# Designing an antibody Fv against a YgiT-type zinc finger

The target is an archaeal YgiT-type zinc finger domain protein.

Target sequence: MECYYCKGAMVRGKTTYTMNGRGYHLLIDEVPAWICQQCGEVYFEGEEVDIIQDLIKTIDSKLAKAQLAKPKPPT

Starting Fv, numbered sequentially along each chain: VH: EVQLLESGGGLVQPGGSLRLSCAASGFAFSKHDMNWVRQAPGKGLEWVSSISNDGGYTYYADSLKGRFTISRDNSKNTLYLQMNSLRAEDTAVYYCARSSQTVITIWGQGTLVTVSS VL: QSVLTQPPSASGTPGQRVTISCTGTSSDYEAFGGISWYQQLPGTAPKLLIYGNDLNMSGVPNRFSGSKSGTSASLAISGLRSEDFADYYCGTFDKISFTTVFGGGTRLEIK

In silico complex, binder last:
């Protein structure tokens, strides 16, 4: 498997998934991923993506009901 | 090839201002959080600031006391650091650095900022 | 307020093995992600050696290895060579403050 941007070798590993949602940050440790050994790009397979997207939908639903979303820092 | 190229360093007097730029190429700039990391002469690495991929979140080391502002222009693939009220202890090489999923993965060559009268 | 502690220096002779430690506190353990390692050759920018505790980046020989146990991580370098003379930094992401934390750095000298 080859990195899209740098053509380096991709290897199976684990990383912290991070995403900035509306009013929150999501971090999930030890998520299986493909990691480029040359530039450090990270790709997730469909199964991991599906699980994470389900979590995000649940978080968004509960935050909308509770209105406890983390405030965005002032710019 | 993935590259980060810093510019804008130089000699500045205490109390002065300077703006650093970092031109990015060879990757999808708008998909990555970006960082500034500095290194005073003979010293270790000190993380300075970061900005989220879309520019919506910025973070700063406590030691800066609000004197620096990180920004980005995703249409120009460029990261910026506005430095105000400069002090002698801000003398350092300033590195532009890219993150992939929280890990700093790519570093620029650095640009030297010297704060001296 | 996360801190990563490294010895300021380490040394060895060609062919020997050296280990560089990177230690956090137990409270910092919950806040930290994976430990990355960086090599800074004299007069150059840092370069990522090890991703996620133990994954060698391309071009990094297998004589470099990373590991993590509890609140401590280690970079081991076997078969020391003169070109290994550099400063080595550990780094991690602090999930509480959303900042990157570096260790103080270790200067490796080859006799």
């Amino acid at each position: 498997m080859e990195c899209y941007y740098c053509k380096g070798a991709m290897v199976r590993g684990k990383t912290t998934y991070t995403m900035n949602g509306r009013g929150y940050h999501l971090l999930i440790d030890e998520v299986p991923a493909w990691i480029c050994q040359q530039c450090g790009e990270v790709y997730f397979e469909g199964e991991e993506v599906d699980i994470i997207q389900d979590l995000i939908k649940t978080i968004d639903s509960k935050l909308a009901k509770a209105q406890l979303a983390k405030p965005k820092p002032p710019t | 090839e993935v590259q980060l190229l810093e510019s804008g360093g130089g000699l500045v007097q205490p109390g002065g201002s300077l703006r650093l730029s970092c031109a990015a190429s060879g990757f999808a700039f708008s998909k990555h959080d970006m960082n500034w990391v500095r290194q005073a002469p003979g010293k270790g690495l000190e993380w300075v600031s970061s900005i989220s991929n879309d520019g919506g979140y910025t973070y700063y080391a406590d030691s800066l006391k609000g004197r620096f502002t990180i920004s980005r222009d995703n249409s120009k693939n460029t990261l910026y650091l506005q430095m105000n009220s400069l002090r002698a202890e801000d003398t350092a090489v300033y590195y532009c650095a890219r993150s992939s999923q929280t890990v700093i993965t790519i570093w620029g060559q650095g640009t030297l900022v010297t704060v001296s009268s | 307020q996360s801190v990563l502690t490294q010895p300021p220096s380490a040394s060895g002779t060609p062919g020997q093995r050296v280990t560089i430690s990177c230690t956090g506190t137990s409270s910092d353990y919950e806040a930290f992600g994976g430990i990355s390692w960086y090599q800074q050759l004299p007069g150059t920018a840092p370069k990522l050696l090890i991703y996620g505790n133990d994954l060698n980046m391309s071009g990094v020989p297998n004589r470099f290895s990373g590991s993590k146990s509890g609140t401590s991580a280690s970079l081991a370098i076997s078969g020391l060579r003169s070109e290994d003379f550099a400063d080595y930094y550990c780094g991690t992401f602090d999930k509480i403050s959303f900042t990157t934390v570096f260790g103080g750095g270790t200067r490796l000298e080859i006799k």

All structures and binding effects here are model predictions, and experiments might show otherwise.

## Around target Asn20 and Thr16

Heavy-chain H:Asn53, in CDR-H2, has no steady target contact. Which better describes the H:N53D candidate: a stronger or a weaker binder than the baseline, our best design so far?

Prediction: A weaker one, so the baseline stays. The aspartate only grazes target Asn20, perhaps bringing a charge that nothing compensates.

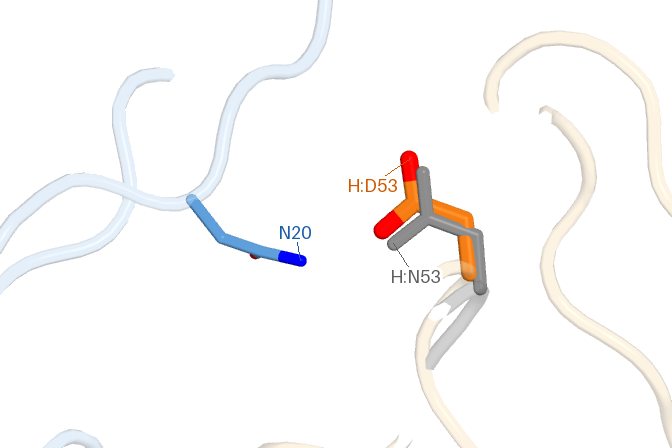
H:N53D beside target Asn20, with the old side chain gray, the new one orange and target residues blue. The close-ups each come from a single predicted structure, whose polar contacts are dashed; the text counts only contacts that most of the models share.

Light-chain L:Gly34, in CDR-L1, also lacks a steady contact. Suppose L:G34E were introduced. What would happen to binding?

Prediction: It would likely improve, and this becomes the baseline. Glutamate hydrogen-bonds to the backbone of target Thr16, plausibly bridging a gap that glycine cannot. H:Thr102 now packs on that threonine too, while H:Tyr57 leaves target Pro73.

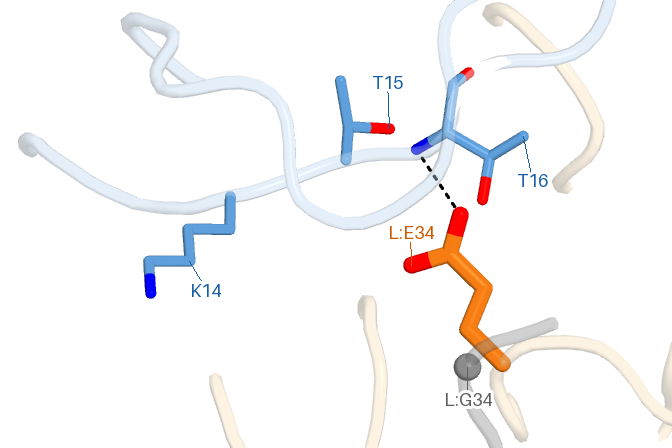
L:G34E with target Lys14, Thr15 and Thr16.

H:Thr102, in CDR-H3, rests against target Thr16 and Thr18. Would H:T102R be expected to raise or lower binding?

Prediction: Lower it sharply, and we discard it. No reliable pose emerges; arginine may be too large for this spot.

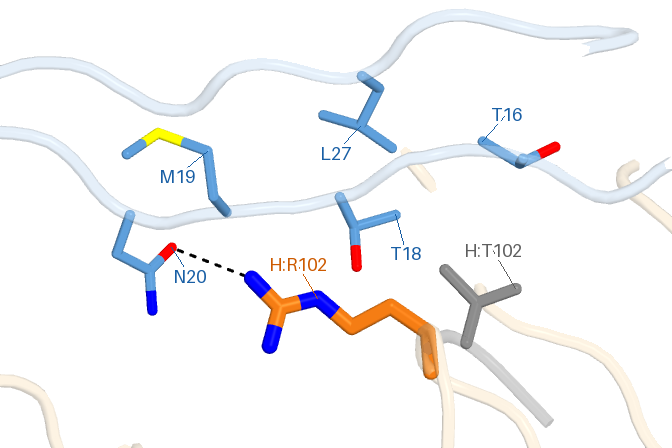
H:T102R with target Thr16, Thr18 and Asn20.

## Target Tyr5 and the stretch from Ile35 to Gly40

H:Ala28, in CDR-H1, packs on target Tyr5. Does H:A28G strengthen the binder's hold?

Prediction: No, binding stays roughly where it was, as does the baseline. Glycine scarcely reaches Tyr5, suggesting that the methyl group contributes little.

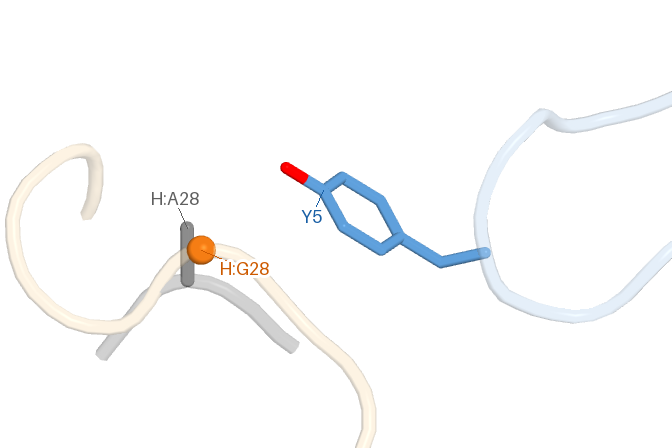
H:A28G beside target Tyr5.

The framework residue L:Tyr51 hydrogen-bonds to target Thr15 and lies against it and Ile35. Is the L:Y51R candidate a stronger binder or a weaker one?

Prediction: A weaker one, so tyrosine stays. Arginine hydrogen-bonds to target Thr15 and the Gly40 backbone, and L:Glu34 gains contacts with Thr15. These apparently cannot replace the ring's packing.

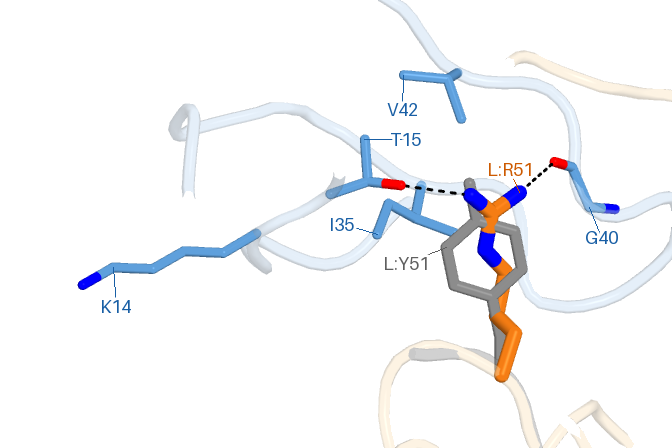
L:Y51R with target Thr15, Ile35 and Gly40.

Return to H:Ala28 and its contact with target Tyr5. What would happen to binding with H:A28P?

Prediction: Probably little change, and the baseline stands. Proline also packs on Tyr5; together with the glycine result, this suggests a tolerant position.

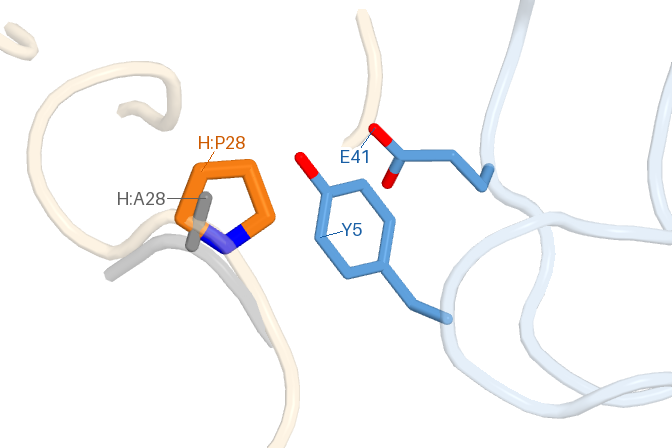
H:A28P with target Tyr5 and Glu41.

L:Met57, in CDR-L2, leans on target Gln37. Would L:M57S be expected to raise or lower binding?

Prediction: Lower it greatly, so methionine stays. The complex has no trustworthy pose. The long nonpolar side chain may support both the contact and its own loop in a way serine cannot.

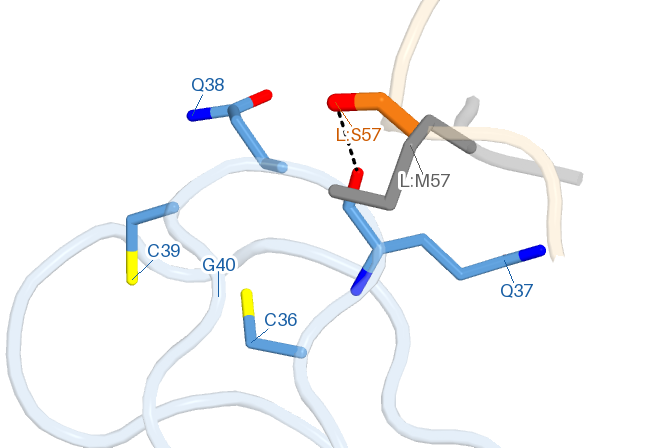
L:M57S with target Cys36 through Gly40.

H:Ile106, in CDR-H3, packs on target Cys39, while L:Tyr51 holds target Thr15 and Ile35. Does H:I106Y with L:Y51Q strengthen binding?

Prediction: No, binding gets weaker, and neither is kept. H:Tyr106 finds no steady contact, and L:Gln51 only brushes target Ile35 and Gly40. Lost packing at either site could be responsible.

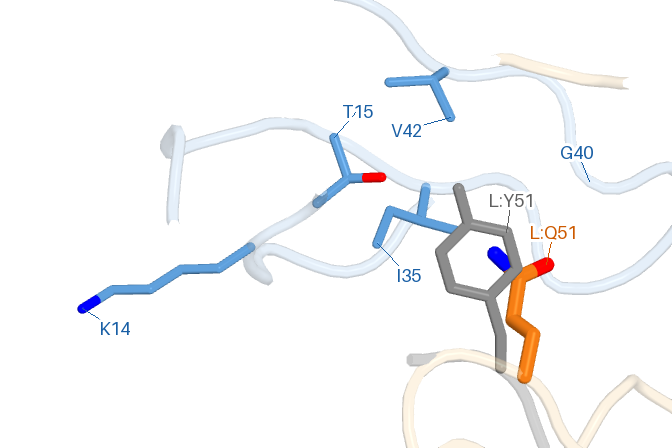
L:Y51Q with target Thr15, Ile35 and Gly40.

H:Thr102 sits against target Thr16 and Thr18, and the backbone of L:Asn56, in CDR-L2, hydrogen-bonds to target Gln37. Does H:T102Y with L:N56L make a stronger binder or a weaker one?

Prediction: A far weaker one, which we drop. In a changed pose, H:Tyr102 meets target Tyr43 and the Phe44 backbone, while L:Leu56 has no steady partner. Crowding at H:102 would fit the arginine result, but either mutation could be to blame.

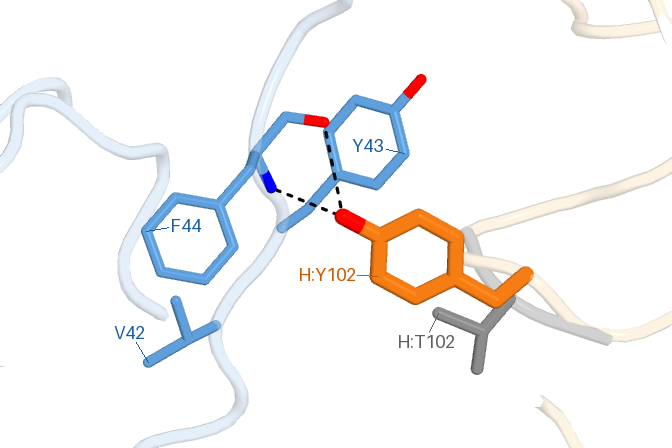
H:T102Y with target Val42, Tyr43 and Phe44, the old binder overlaid on the new pose.

L:Ser58, in CDR-L2, packs on target Gln37 and hydrogen-bonds to its backbone; L:Phe93, in CDR-L3, just grazes target Leu27. Suppose L:S58T and L:F93Y were introduced. What would binding do?

Prediction: Probably change very little, so the baseline remains. Threonine, which also has a hydroxyl, preserves serine's contacts. L:Tyr93 packs on target His25 and Leu27 without evident gain for the pair.

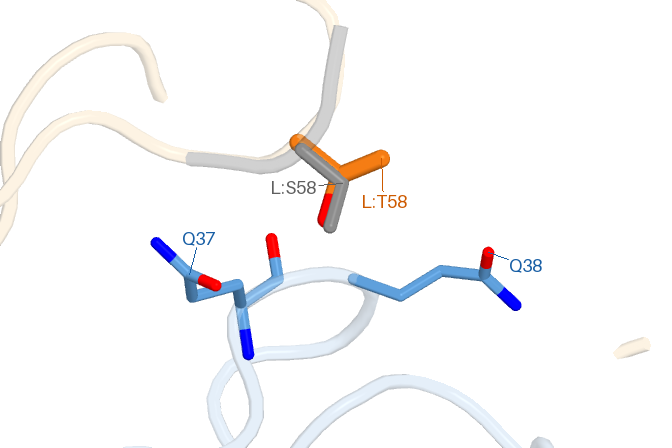
L:S58T with target Gln37 and Gln38.

H:Ala28 touches target Tyr5, and L:Asn56 binds target Gln37 through its own backbone. Would H:A28G with L:N56D be expected to raise or lower binding?

Prediction: Raise it, most likely, and both join the baseline. H:Gly28 barely reaches Tyr5, and L:Asp56 keeps the backbone bond. L:Glu34 gains packing on target Thr15, and L:Met57 on target Gln38. H:A28G alone was neutral, which points to L:N56D or the combination, though the aspartate's own contacts do not explain the gain.

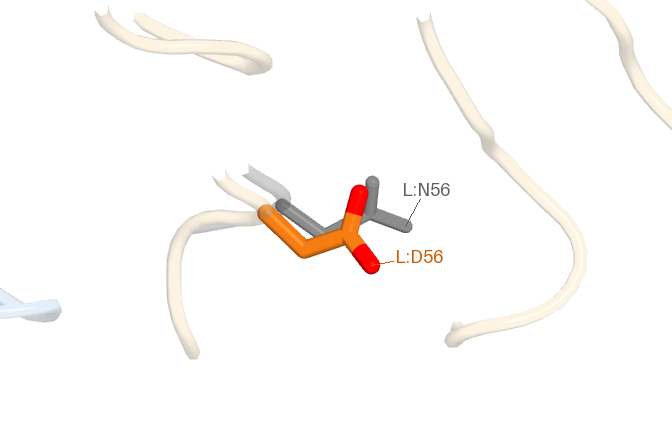
L:N56D, with no target residue close enough to be drawn.

## The CDR-H2 and CDR-H3 loops

H:Gly56 has no steady contact, while H:Gln101 hydrogen-bonds to the backbone of target Thr18 and packs on Val42 and Phe44. Does H:G56Y with H:Q101Y strengthen the hold?

Prediction: No, binding stays about level, and neither is adopted. H:Tyr56 lies against target Arg22; H:Tyr101 covers target Tyr17, Thr18, Val42 and Phe44 but lacks the hydrogen bond. L:Glu34 trades packing on target Thr15 for another bond to Thr16. Gains and losses may cancel.

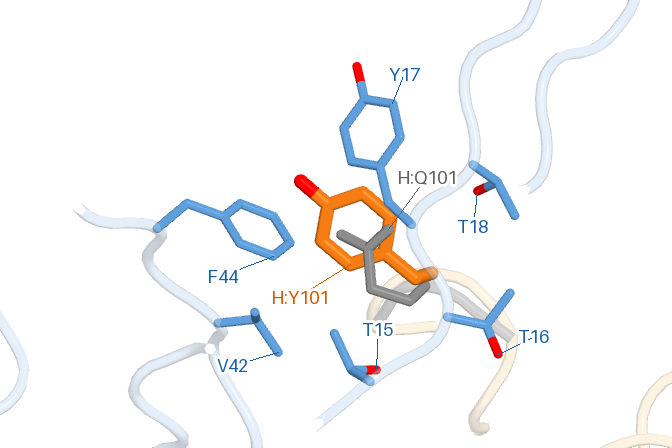
H:Q101Y with target Tyr17, Thr18, Val42 and Phe44.

H:Ser100 hydrogen-bonds to the backbone of target Gly40. Is the H:S100T candidate a stronger binder or a weaker one?

Prediction: A much weaker one, so serine stays. The pose changes, leaving threonine against target Tyr5. There may be no room for an extra methyl group so close to the target's backbone.

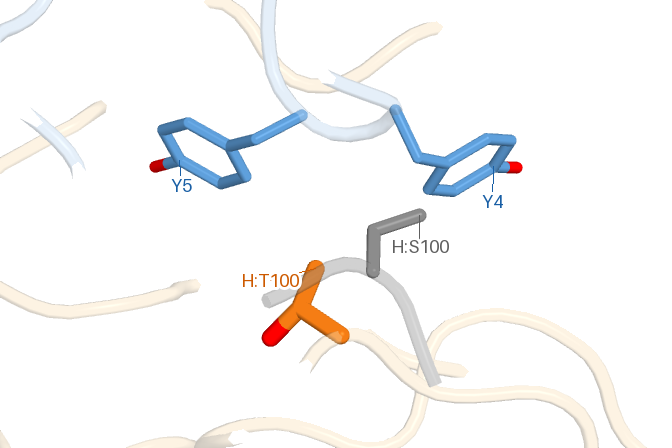
H:S100T with target Tyr4 and Tyr5, the old binder overlaid on the new pose.

H:Tyr57 packs on target Asn20 and His25 and hydrogen-bonds to the Gly21 backbone. What would H:Y57K do to binding?

Prediction: It would probably weaken greatly, and we set it aside. The binder docks differently, with lysine forming a salt bridge to target Asp50 and contacting Gly46 and Gln53. The flat ring and its hydroxyl likely help anchor the original pose.

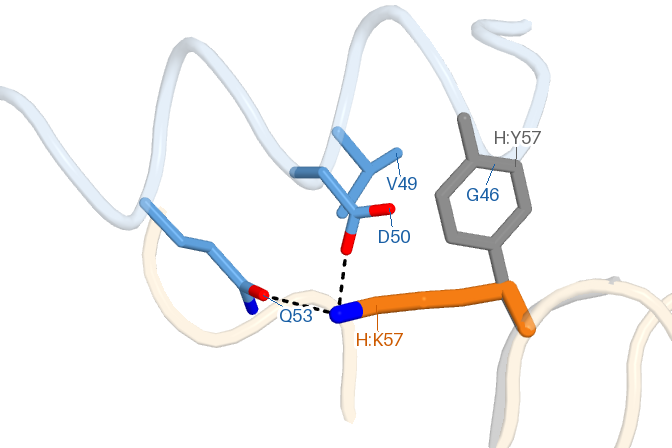
H:Y57K with target Gly46, Asp50 and Gln53, the old binder overlaid on the new pose.

## Around target His25 and Gln37

L:Phe98, in CDR-L3, rests on target His25 and Leu27. Would L:F98Y be expected to raise or lower binding?

Prediction: Raise it, most likely, giving a new baseline. Tyrosine keeps the same packing, while H:Asp33 and H:Asn53 gain hydrogen bonds to target Asn20, and H:Tyr57 to the backbone of target Tyr24. The hydroxyl may act indirectly, settling this polar patch.

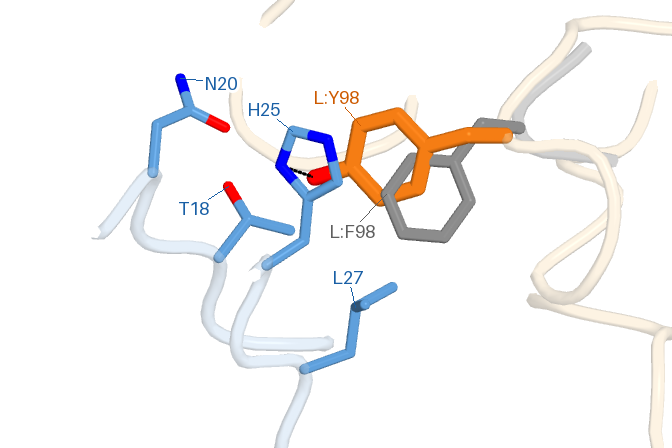
L:F98Y with target Thr18, Asn20, His25 and Leu27.

L:Ser58 packs on target Gln37 and binds its backbone through both side chain and main chain. Does L:S58H strengthen binding?

Prediction: No, it stays roughly where it was, and serine remains. Histidine loses the side-chain bond but adds packing on target Gln38, and H:Ser52 settles against target Asn20. Serine, threonine and histidine all keep the main-chain bond, which may be what matters most.

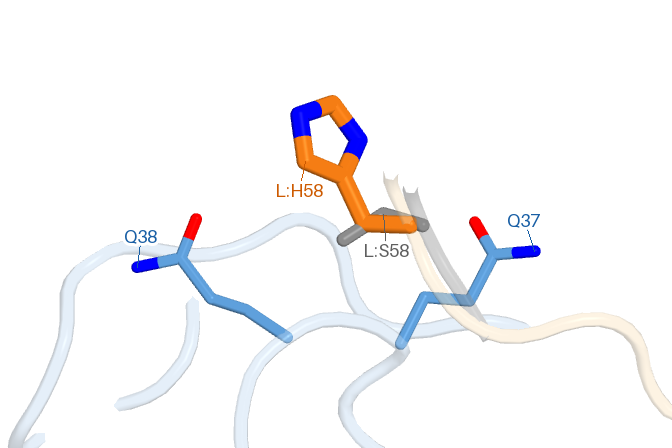
L:S58H with target Gln37 and Gln38.

In CDR-H2, H:Ser52 only brushes target Asn20, while H:Tyr59 packs on and hydrogen-bonds to target His25. Does H:S52T with H:Y59L make a stronger binder or a weaker one?

Prediction: A weaker one, and neither is kept. H:Thr52 packs on Asn20, but H:Asp33, H:Asn53 and H:Tyr57 lose their contacts with it, and H:Leu59 has no steady partner. Crowding at Asn20, losing the hold on His25, or both could explain this.

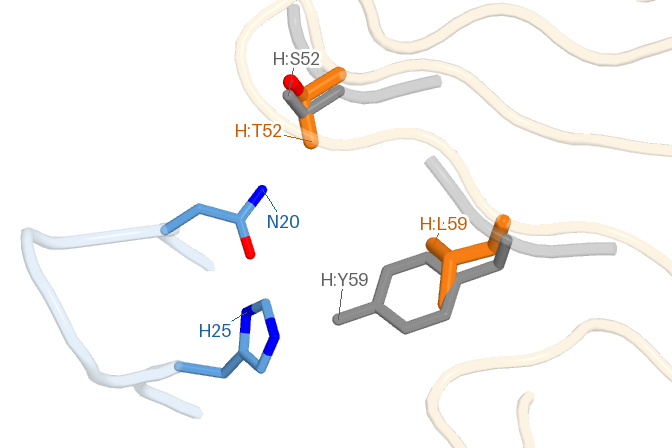
H:S52T and H:Y59L with target Asn20 and His25.

## What the predictions favor

The best design carries H:A28G, L:G34E, L:N56D and L:F98Y. It has a confidently modelled interface and is predicted to bind far better than the starting Fv.

Final sequence: VH: EVQLLESGGGLVQPGGSLRLSCAASGFGFSKHDMNWVRQAPGKGLEWVSSISNDGGYTYYADSLKGRFTISRDNSKNTLYLQMNSLRAEDTAVYYCARSSQTVITIWGQGTLVTVSS VL: QSVLTQPPSASGTPGQRVTISCTGTSSDYEAFGEISWYQQLPGTAPKLLIYGNDLDMSGVPNRFSGSKSGTSASLAISGLRSEDFADYYCGTFDKISYTTVFGGGTRLEIK

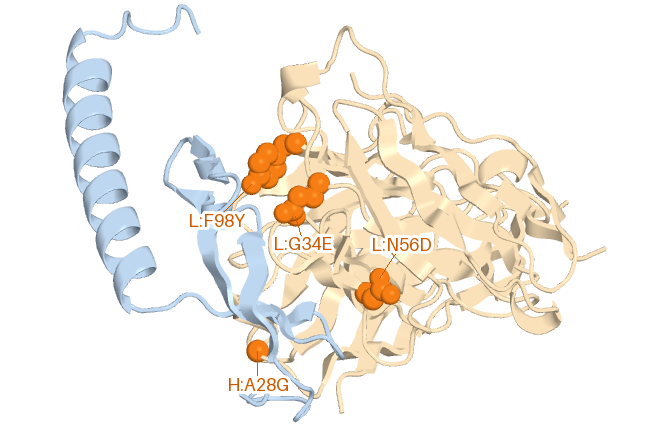
The final complex, with the target pale blue, the binder pale orange and mutated side chains as orange spheres.

Around target Asn20, His25 and Leu27, the predictions favor tyrosines at H:57, H:59 and L:98, with neutral H:Asn53 joining H:Asp33 in hydrogen bonding. Near target Thr15, Thr16 and Ile35, they favor the reach of glutamate at L:34 and the ring of tyrosine at L:51. Beside target Gln37, they favor long, nonpolar L:Met57 and, for unclear reasons, L:Asp56. Compact H:Ser100 and H:Thr102 suit the close approach of CDR-H3. The modelled salt bridges from H:Arg98 to target Glu41 and from L:Lys95 to target Asp29 persist but were never varied.

H:28 and L:58 appear tolerant. The predictions argue against enlarging H:100 or H:102, shortening L:57 to serine, placing aspartate at H:53, or trading the rings at H:57 and L:51 for flexible, charged side chains.